User: The target is a bacterial hydrolase.

Target sequence: MQEFTIYVDVDDTLVRTSGNKRIRIPATINHIQQLKQQGATLYCWSSGGADYARLIAEELGILNLFTGFLPKPNMLIDDQDVNDWRYLIQVHPISCDSKSLDDYRQQLLDQASRNS

Starting minibinder: QTLDERVLEQFYRLYDLYMDDPKKTAKDLKKAADAFLARVAPLITPNAQKFLRDFAEEAVKEAEELDREAQ

Advisor: All structures and binding outcomes here are computer predictions, not measurements.

User: What does mutating the binder's glutamate 5 to asparagine do?

Advisor: It is predicted to diminish binding, so the start remains the running best. Glu5, in helix 1, rests against target His92, whereas Asn5 only grazes target His92 and Ile94. The shorter side chain may reach this patch less well.

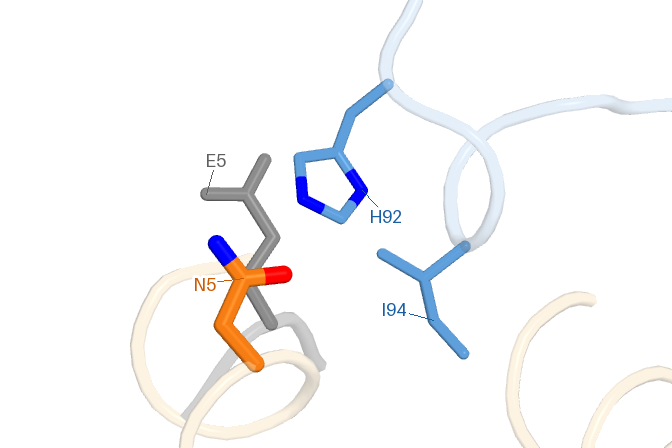
Glutamate 5 to asparagine, with the old side chain gray, the new one orange, and target His92 and Ile94 blue. In every panel, a dashed line is a polar contact in that particular model; the text counts only contacts that most of the models share.

User: And phenylalanine 51 to tyrosine?

Advisor: Predicted binding is about the same, and the mutation is set aside. Either ring, projecting from helix 3, sits against target Ile25, Ala27, Pro93 and Ile94, so the added hydroxyl seems tolerated. Binder Asn47 gains a hydrogen bond to the target's Cys96 backbone, without evident benefit.

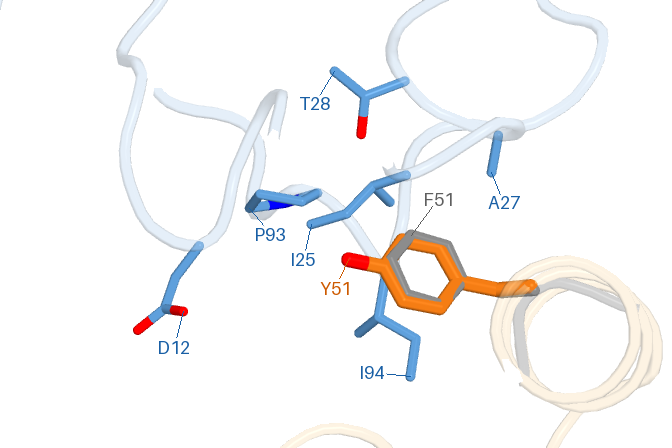
Phenylalanine 51 to tyrosine among target Ile25, Ala27, Pro93 and Ile94.

User: What about glutamate 5 to leucine?

Advisor: This is predicted to diminish binding, and Glu5 stays. Leucine still meets target His92, though binder Tyr15 loses contact with target Arg16. A polar side chain may suit the histidine better than a branched hydrocarbon does.

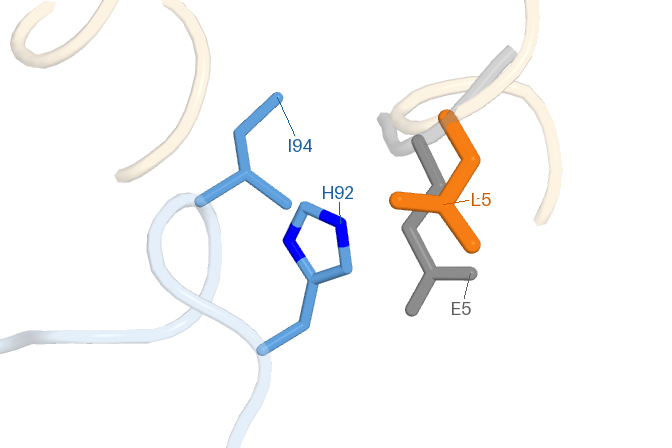
Glutamate 5 to leucine beside target His92 and Ile94.

User: Suppose we combine aspartate 54 to leucine, phenylalanine 55 to glutamate and glutamate 58 to tryptophan.

Advisor: The combination is predicted to diminish binding sharply and is dropped. In the running best, these helix 3 residues cover a continuous stretch of target: Asp54 meets target Pro26, Phe55 meets target Arg16, Ile23 and Ile25, and Glu58 meets target Ile23, Arg24 and Pro26. The mutant cannot be placed reliably, so its contacts are unknown. Putting a charge against two isoleucines is a plausible cost, but no single mutation can be blamed.

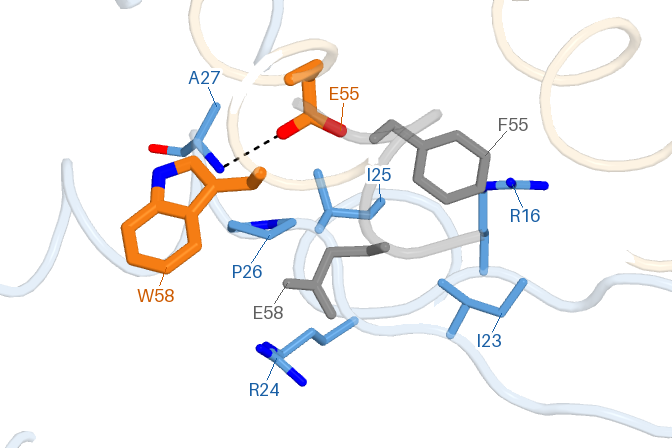
Phenylalanine 55 to glutamate and glutamate 58 to tryptophan, with target Arg16, Ile23, Arg24, Ile25 and Pro26.

User: How does aspartate 54 to glutamate fare?

Advisor: It leaves predicted binding essentially unchanged, so Asp54 remains. Both acids lean on target Pro26, and the extra methylene finds no new partner.

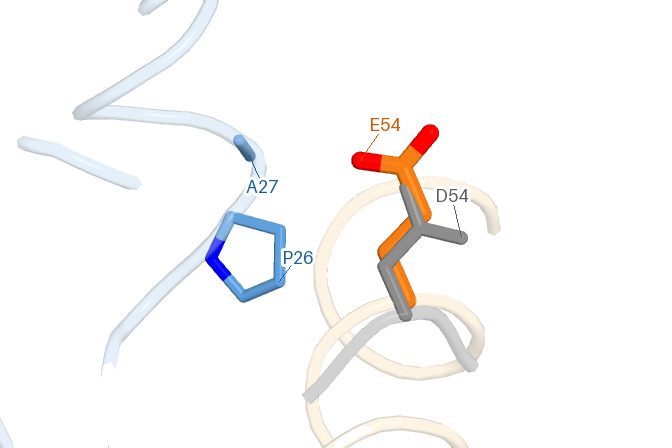
Aspartate 54 to glutamate near target Pro26 and Ala27.

User: What of leucine 8 to alanine, phenylalanine 55 to arginine and glutamate 58 to aspartate?

Advisor: Together they are predicted to diminish binding greatly, and none is kept. No trustworthy bound arrangement emerges. Alanine would shrink the helix 1 side chain covering target Ile94, arginine would replace a ring with positive charge beside target Arg16, and aspartate would shorten the reach toward target Arg24. Any could contribute, although both mutants with a charge at binder position 55 fare badly.

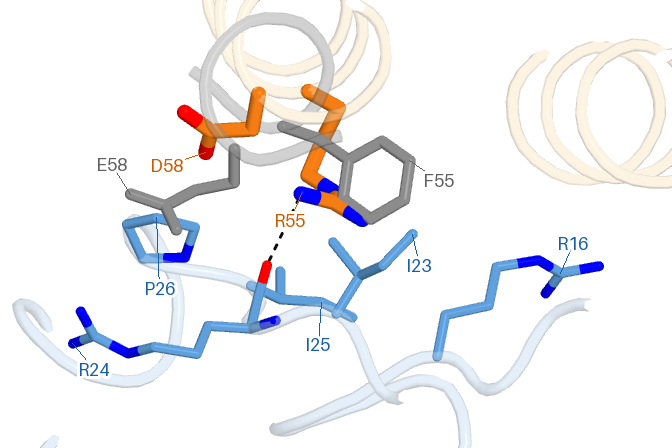
Phenylalanine 55 to arginine and glutamate 58 to aspartate, with target Arg16, Ile23, Arg24, Ile25 and Pro26.

User: And aspartate 54 to threonine?

Advisor: Predicted binding holds steady, as does the running best. Threonine takes over the contact with target Pro26, suggesting that it needs no negative charge. Binder Tyr15 loses its contact with target Arg16 at no apparent cost.

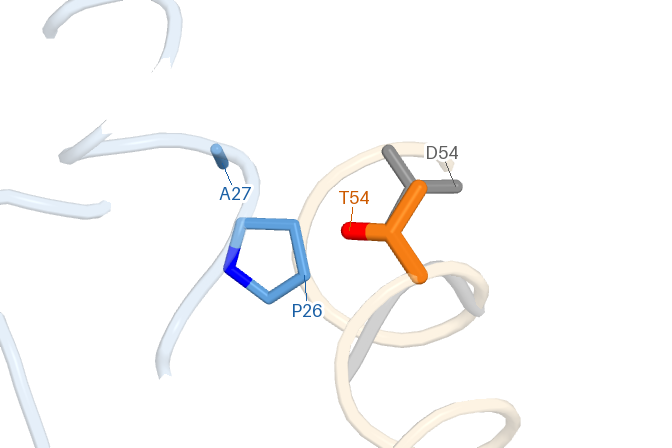
Aspartate 54 to threonine near target Pro26 and Ala27.

User: What happens with tyrosine 12 to glutamate, glutamate 58 to methionine and leucine 66 to glutamine?

Advisor: This mutant is predicted to diminish binding and is discarded. In helix 1, Tyr12 lies against target Arg16. Glutamate keeps that contact and adds a salt bridge, but also approaches target Asp12, where repulsion may outweigh the gain. Binder Met58 preserves the old contacts, Gln66 largely gives up leucine's contact with target Lys21, and binder Tyr15 leaves target Arg16. These effects cannot be separated.

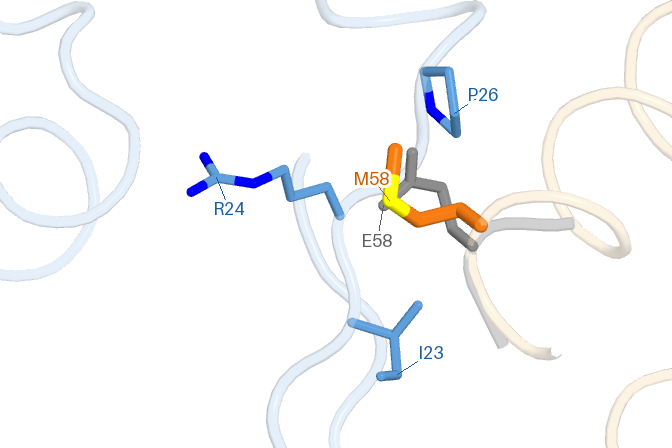
Glutamate 58 to methionine beside target Ile23, Arg24 and Pro26.

User: How about asparagine 47 to glutamine?

Advisor: Little changes in predicted binding, so Asn47 stays. From helix 3 it skims target Ile94, Ser95, Cys96 and Asp97. The longer amide brushes the same stretch, apart from Cys96, without settling against it.

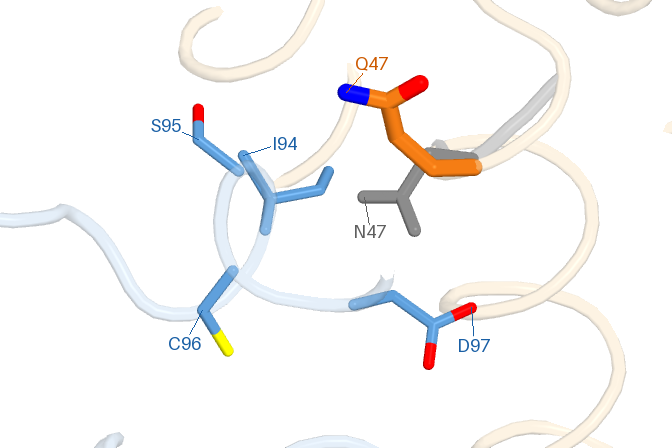
Asparagine 47 to glutamine near target Ile94, Ser95, Cys96 and Asp97.

User: And phenylalanine 51 to isoleucine, glutamate 62 to leucine and leucine 66 to tyrosine?

Advisor: The prediction is roughly level with the running best, which stands. Binder Ile51 keeps target Ala27 and Ile94 but loses Ile25 and Pro93. Further along helix 3, Leu62 retains target Ile23 while giving up the packing and salt bridge with target Lys21, which binder Tyr66 touches as leucine did. Binder Asn47 gains a hydrogen bond to the target's Cys96 backbone, and binder Tyr15 leaves target Arg16. Gains may offset losses, or the lost contacts may matter little.

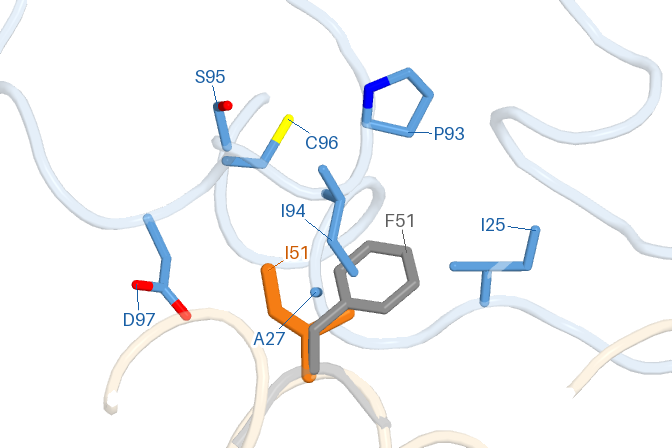
Phenylalanine 51 to isoleucine among target Ile25, Ala27, Pro93 and Ile94.

User: What does phenylalanine 55 to tyrosine do?

Advisor: It is predicted to boost binding, and this mutant becomes the running best. Tyrosine keeps the ring's contacts with target Arg16, Ile23 and Ile25. Around it, binder Ala59 now meets target Ile23, and binder Asn47 hydrogen bonds to the target's Cys96 backbone. Binder Tyr15 trades its packing against target Arg16, Ser18 and Ile23 for a hydrogen bond from its own backbone to that serine. A ring with a polar tip may suit this partly greasy, partly charged site, though the gain could come from the surrounding adjustments.

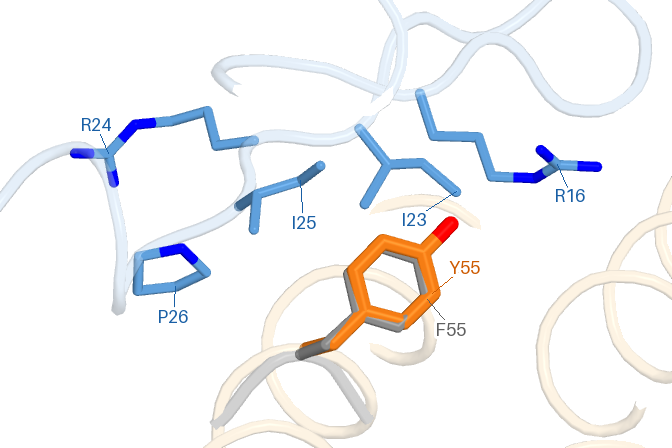
Phenylalanine 55 to tyrosine beside target Arg16, Ile23 and Ile25.

User: On that background, what about glutamate 5 to asparagine?

Advisor: Again it is predicted to diminish binding, and Glu5 is retained. This time asparagine stays against target His92, as glutamate does, so the contacts do not explain the loss.

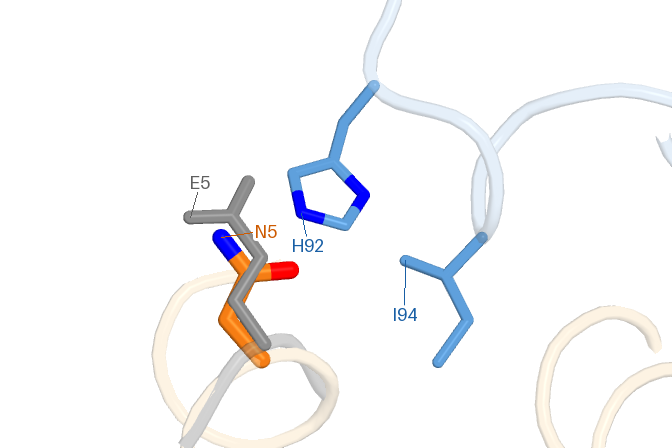
Glutamate 5 to asparagine beside target His92 and Ile94.

User: What of tyrosine 15 to valine, phenylalanine 51 to tyrosine and leucine 66 to lysine?

Advisor: This set is predicted to boost binding greatly, and all three enter the running best. In helix 1, Val15 loses the backbone hydrogen bond to target Ser18 and only brushes target Ser18 and Ile23. Binder Tyr51 keeps phenylalanine's partners, while Lys66 exchanges leucine's packing against target Lys21 for glancing contact with target Asn20 and Lys21. Binder Asp20 gains a hydrogen bond to the target's Gly19 backbone. Perhaps a smaller residue 15 lets the binder settle against that loop, but the credit belongs to the set.

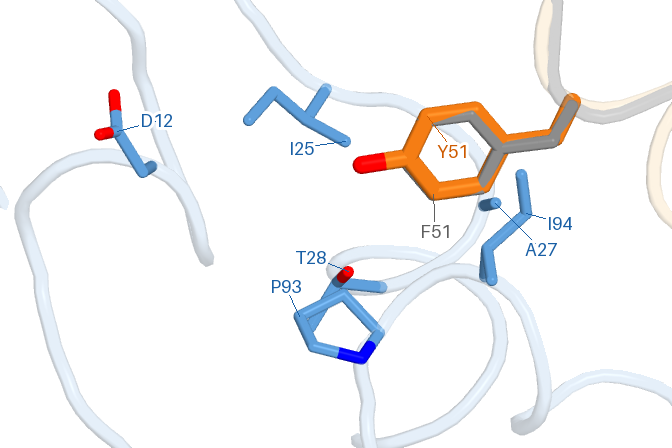
Phenylalanine 51 to tyrosine with target Ile25, Ala27, Pro93 and Ile94.

User: And phenylalanine 11 to leucine, lysine 27 to glutamate and glutamate 62 to alanine?

Advisor: Predicted binding hardly moves, and none is adopted. Binder positions 11 and 27, in helices 1 and 2, make no lasting target contact before or after. Ala62 still meets target Lys21 and Ile23, so a long acid seems unnecessary there. Binder Asp20 loses its hydrogen bond to target Gly19, which argues against that bond alone explaining the previous gain.

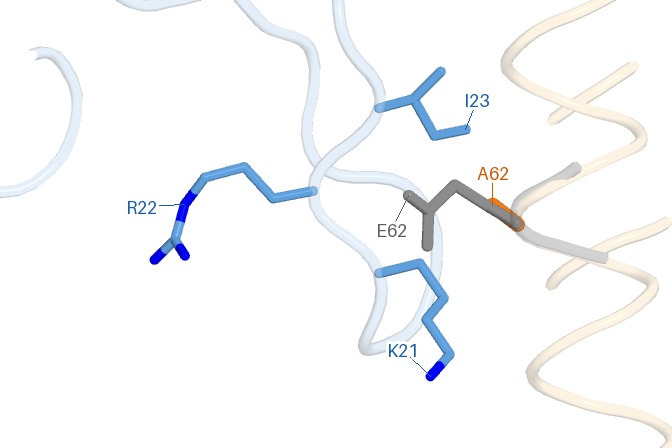
Glutamate 62 to alanine near target Lys21, Arg22 and Ile23.

User: How does glutamate 5 to glutamine fare?

Advisor: It is predicted to be neutral, leaving the running best in place. Glutamine rests on target His92 just as glutamate does. Alongside the asparagine and leucine mutants, this suggests that length and polarity together matter more here than charge.

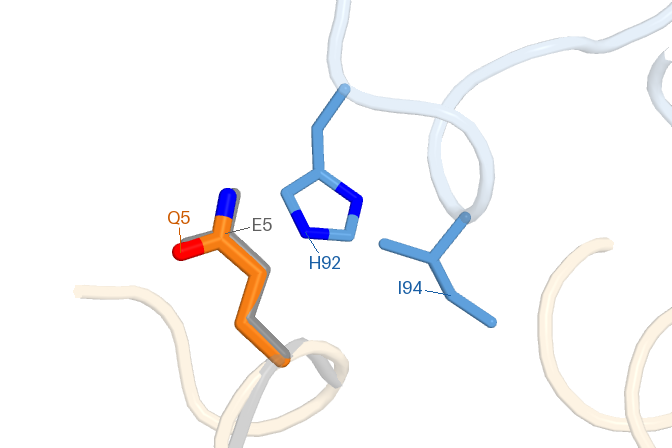
Glutamate 5 to glutamine beside target His92 and Ile94.

User: Suppose we combine alanine 48 to glutamate, glutamate 58 to arginine and glutamate 65 to aspartate.

Advisor: These helix 3 mutations are predicted to diminish binding severely and are dropped. Glu48 puts a charge where alanine met the target's hydrophobic Ile94. Arg58 still touches target Arg24 and Pro26, but brings like charges together. Asp65 scarcely reaches target Lys21, losing glutamate's salt bridge. Binder Asn47 also loses a hydrogen bond to the target's Ile94 backbone. Each change plausibly hurts, though their shares are unknown.

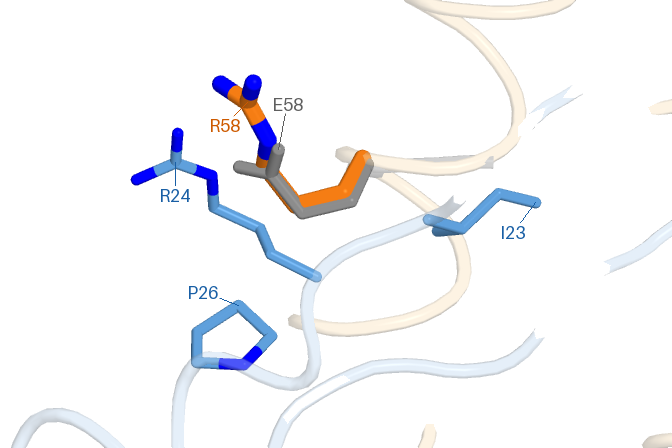
Glutamate 58 to arginine beside target Ile23, Arg24 and Pro26.

User: What about glutamate 5 to glutamine, tyrosine 51 to phenylalanine and lysine 66 to arginine?

Advisor: Binding is expected to stay similar, so the running best holds. Binder Gln5 keeps target His92, Phe51 keeps tyrosine's partners, and Arg66, like lysine, only grazes target Lys21. The hydroxyl at position 51 again looks dispensable, hinting that the earlier large gain owes more to position 15 or 66.

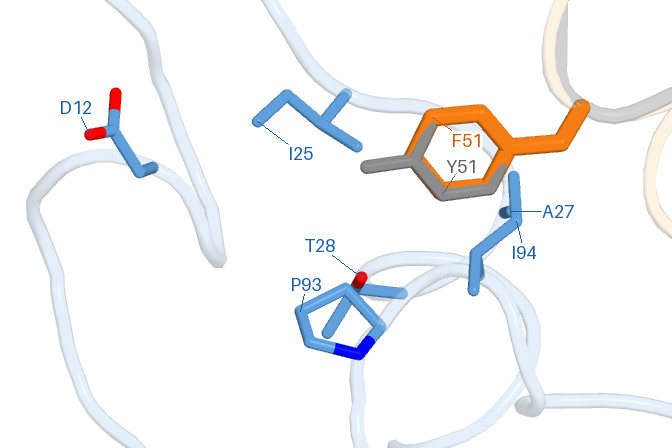
Tyrosine 51 to phenylalanine among target Ile25, Ala27, Pro93 and Ile94.

User: And glutamine 71 to alanine?

Advisor: No real change in binding is predicted, and Gln71 stays. At the binder's C-terminal tip, neither side chain makes sustained contact with the target.

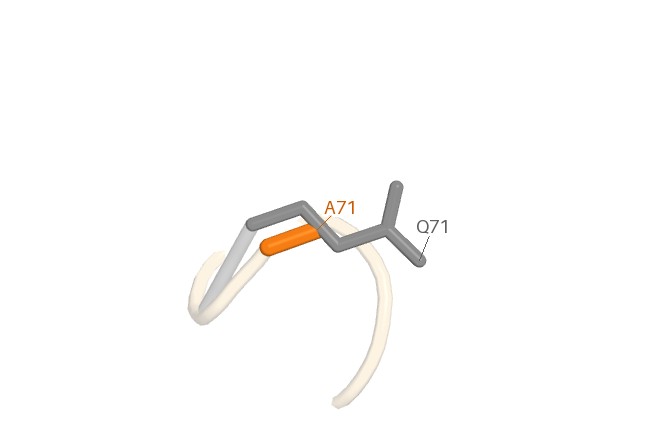
Glutamine 71 to alanine, with no target residue near enough to draw.

User: What does glutamate 58 to tyrosine do?

Advisor: Predicted binding is comparable, so Glu58 remains. Both side chains lie against target Arg24 and Pro26, suggesting that this position can serve through packing without a negative charge.

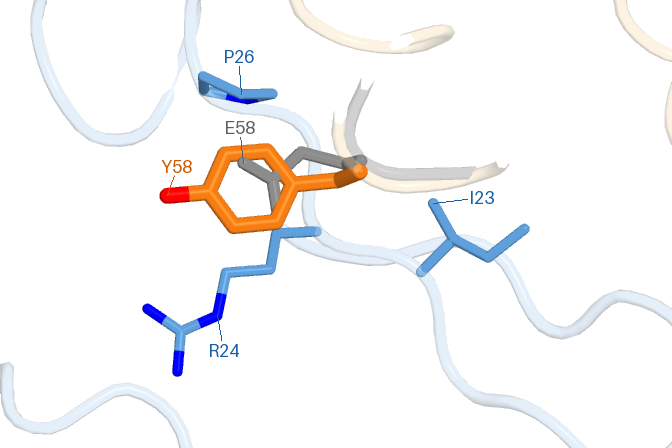
Glutamate 58 to tyrosine beside target Ile23, Arg24 and Pro26.

User: Which design is best overall?

Advisor: The best carries tyrosine 15 to valine, phenylalanine 51 to tyrosine, phenylalanine 55 to tyrosine and leucine 66 to lysine. Together they are predicted to boost binding greatly over the start, with a confidently modelled interface.

Final sequence: QTLDERVLEQFYRLVDLYMDDPKKTAKDLKKAADAFLARVAPLITPNAQKYLRDYAEEAVKEAEEKDREAQ

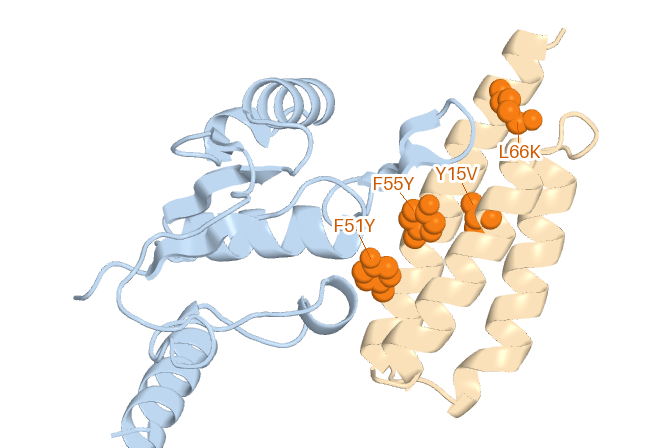
The final complex, with the target pale blue, the binder pale orange and side chains differing from the start as orange spheres.

User: What does this target want from a binder?

Advisor: The predictions favor a hydrophobic center on helix 3. Tyrosine does best at binder position 55, against target Arg16, Ile23 and Ile25. Either phenylalanine or tyrosine serves at 51, against target Ile25, Ala27, Pro93 and Ile94, and isoleucine is tolerated in one combination. Binder Leu8 and Ala48 add nonpolar cover for target Ile94.

Around that center, the favored design has a long polar residue at 5 for target His92, Tyr12 and Asp16 facing target Arg16, and Glu65 and Glu69 forming salt bridges with target Lys21. Binder Val15 and Lys66 are supported only as part of a set, while positions 54, 58 and 62 allow some variety.

The predictions disfavor asparagine or leucine at binder position 5. Less certainly, since the evidence comes from combined mutations, they argue against charge at 55, an acid at 48, and like charges facing target Asp12 or Arg24.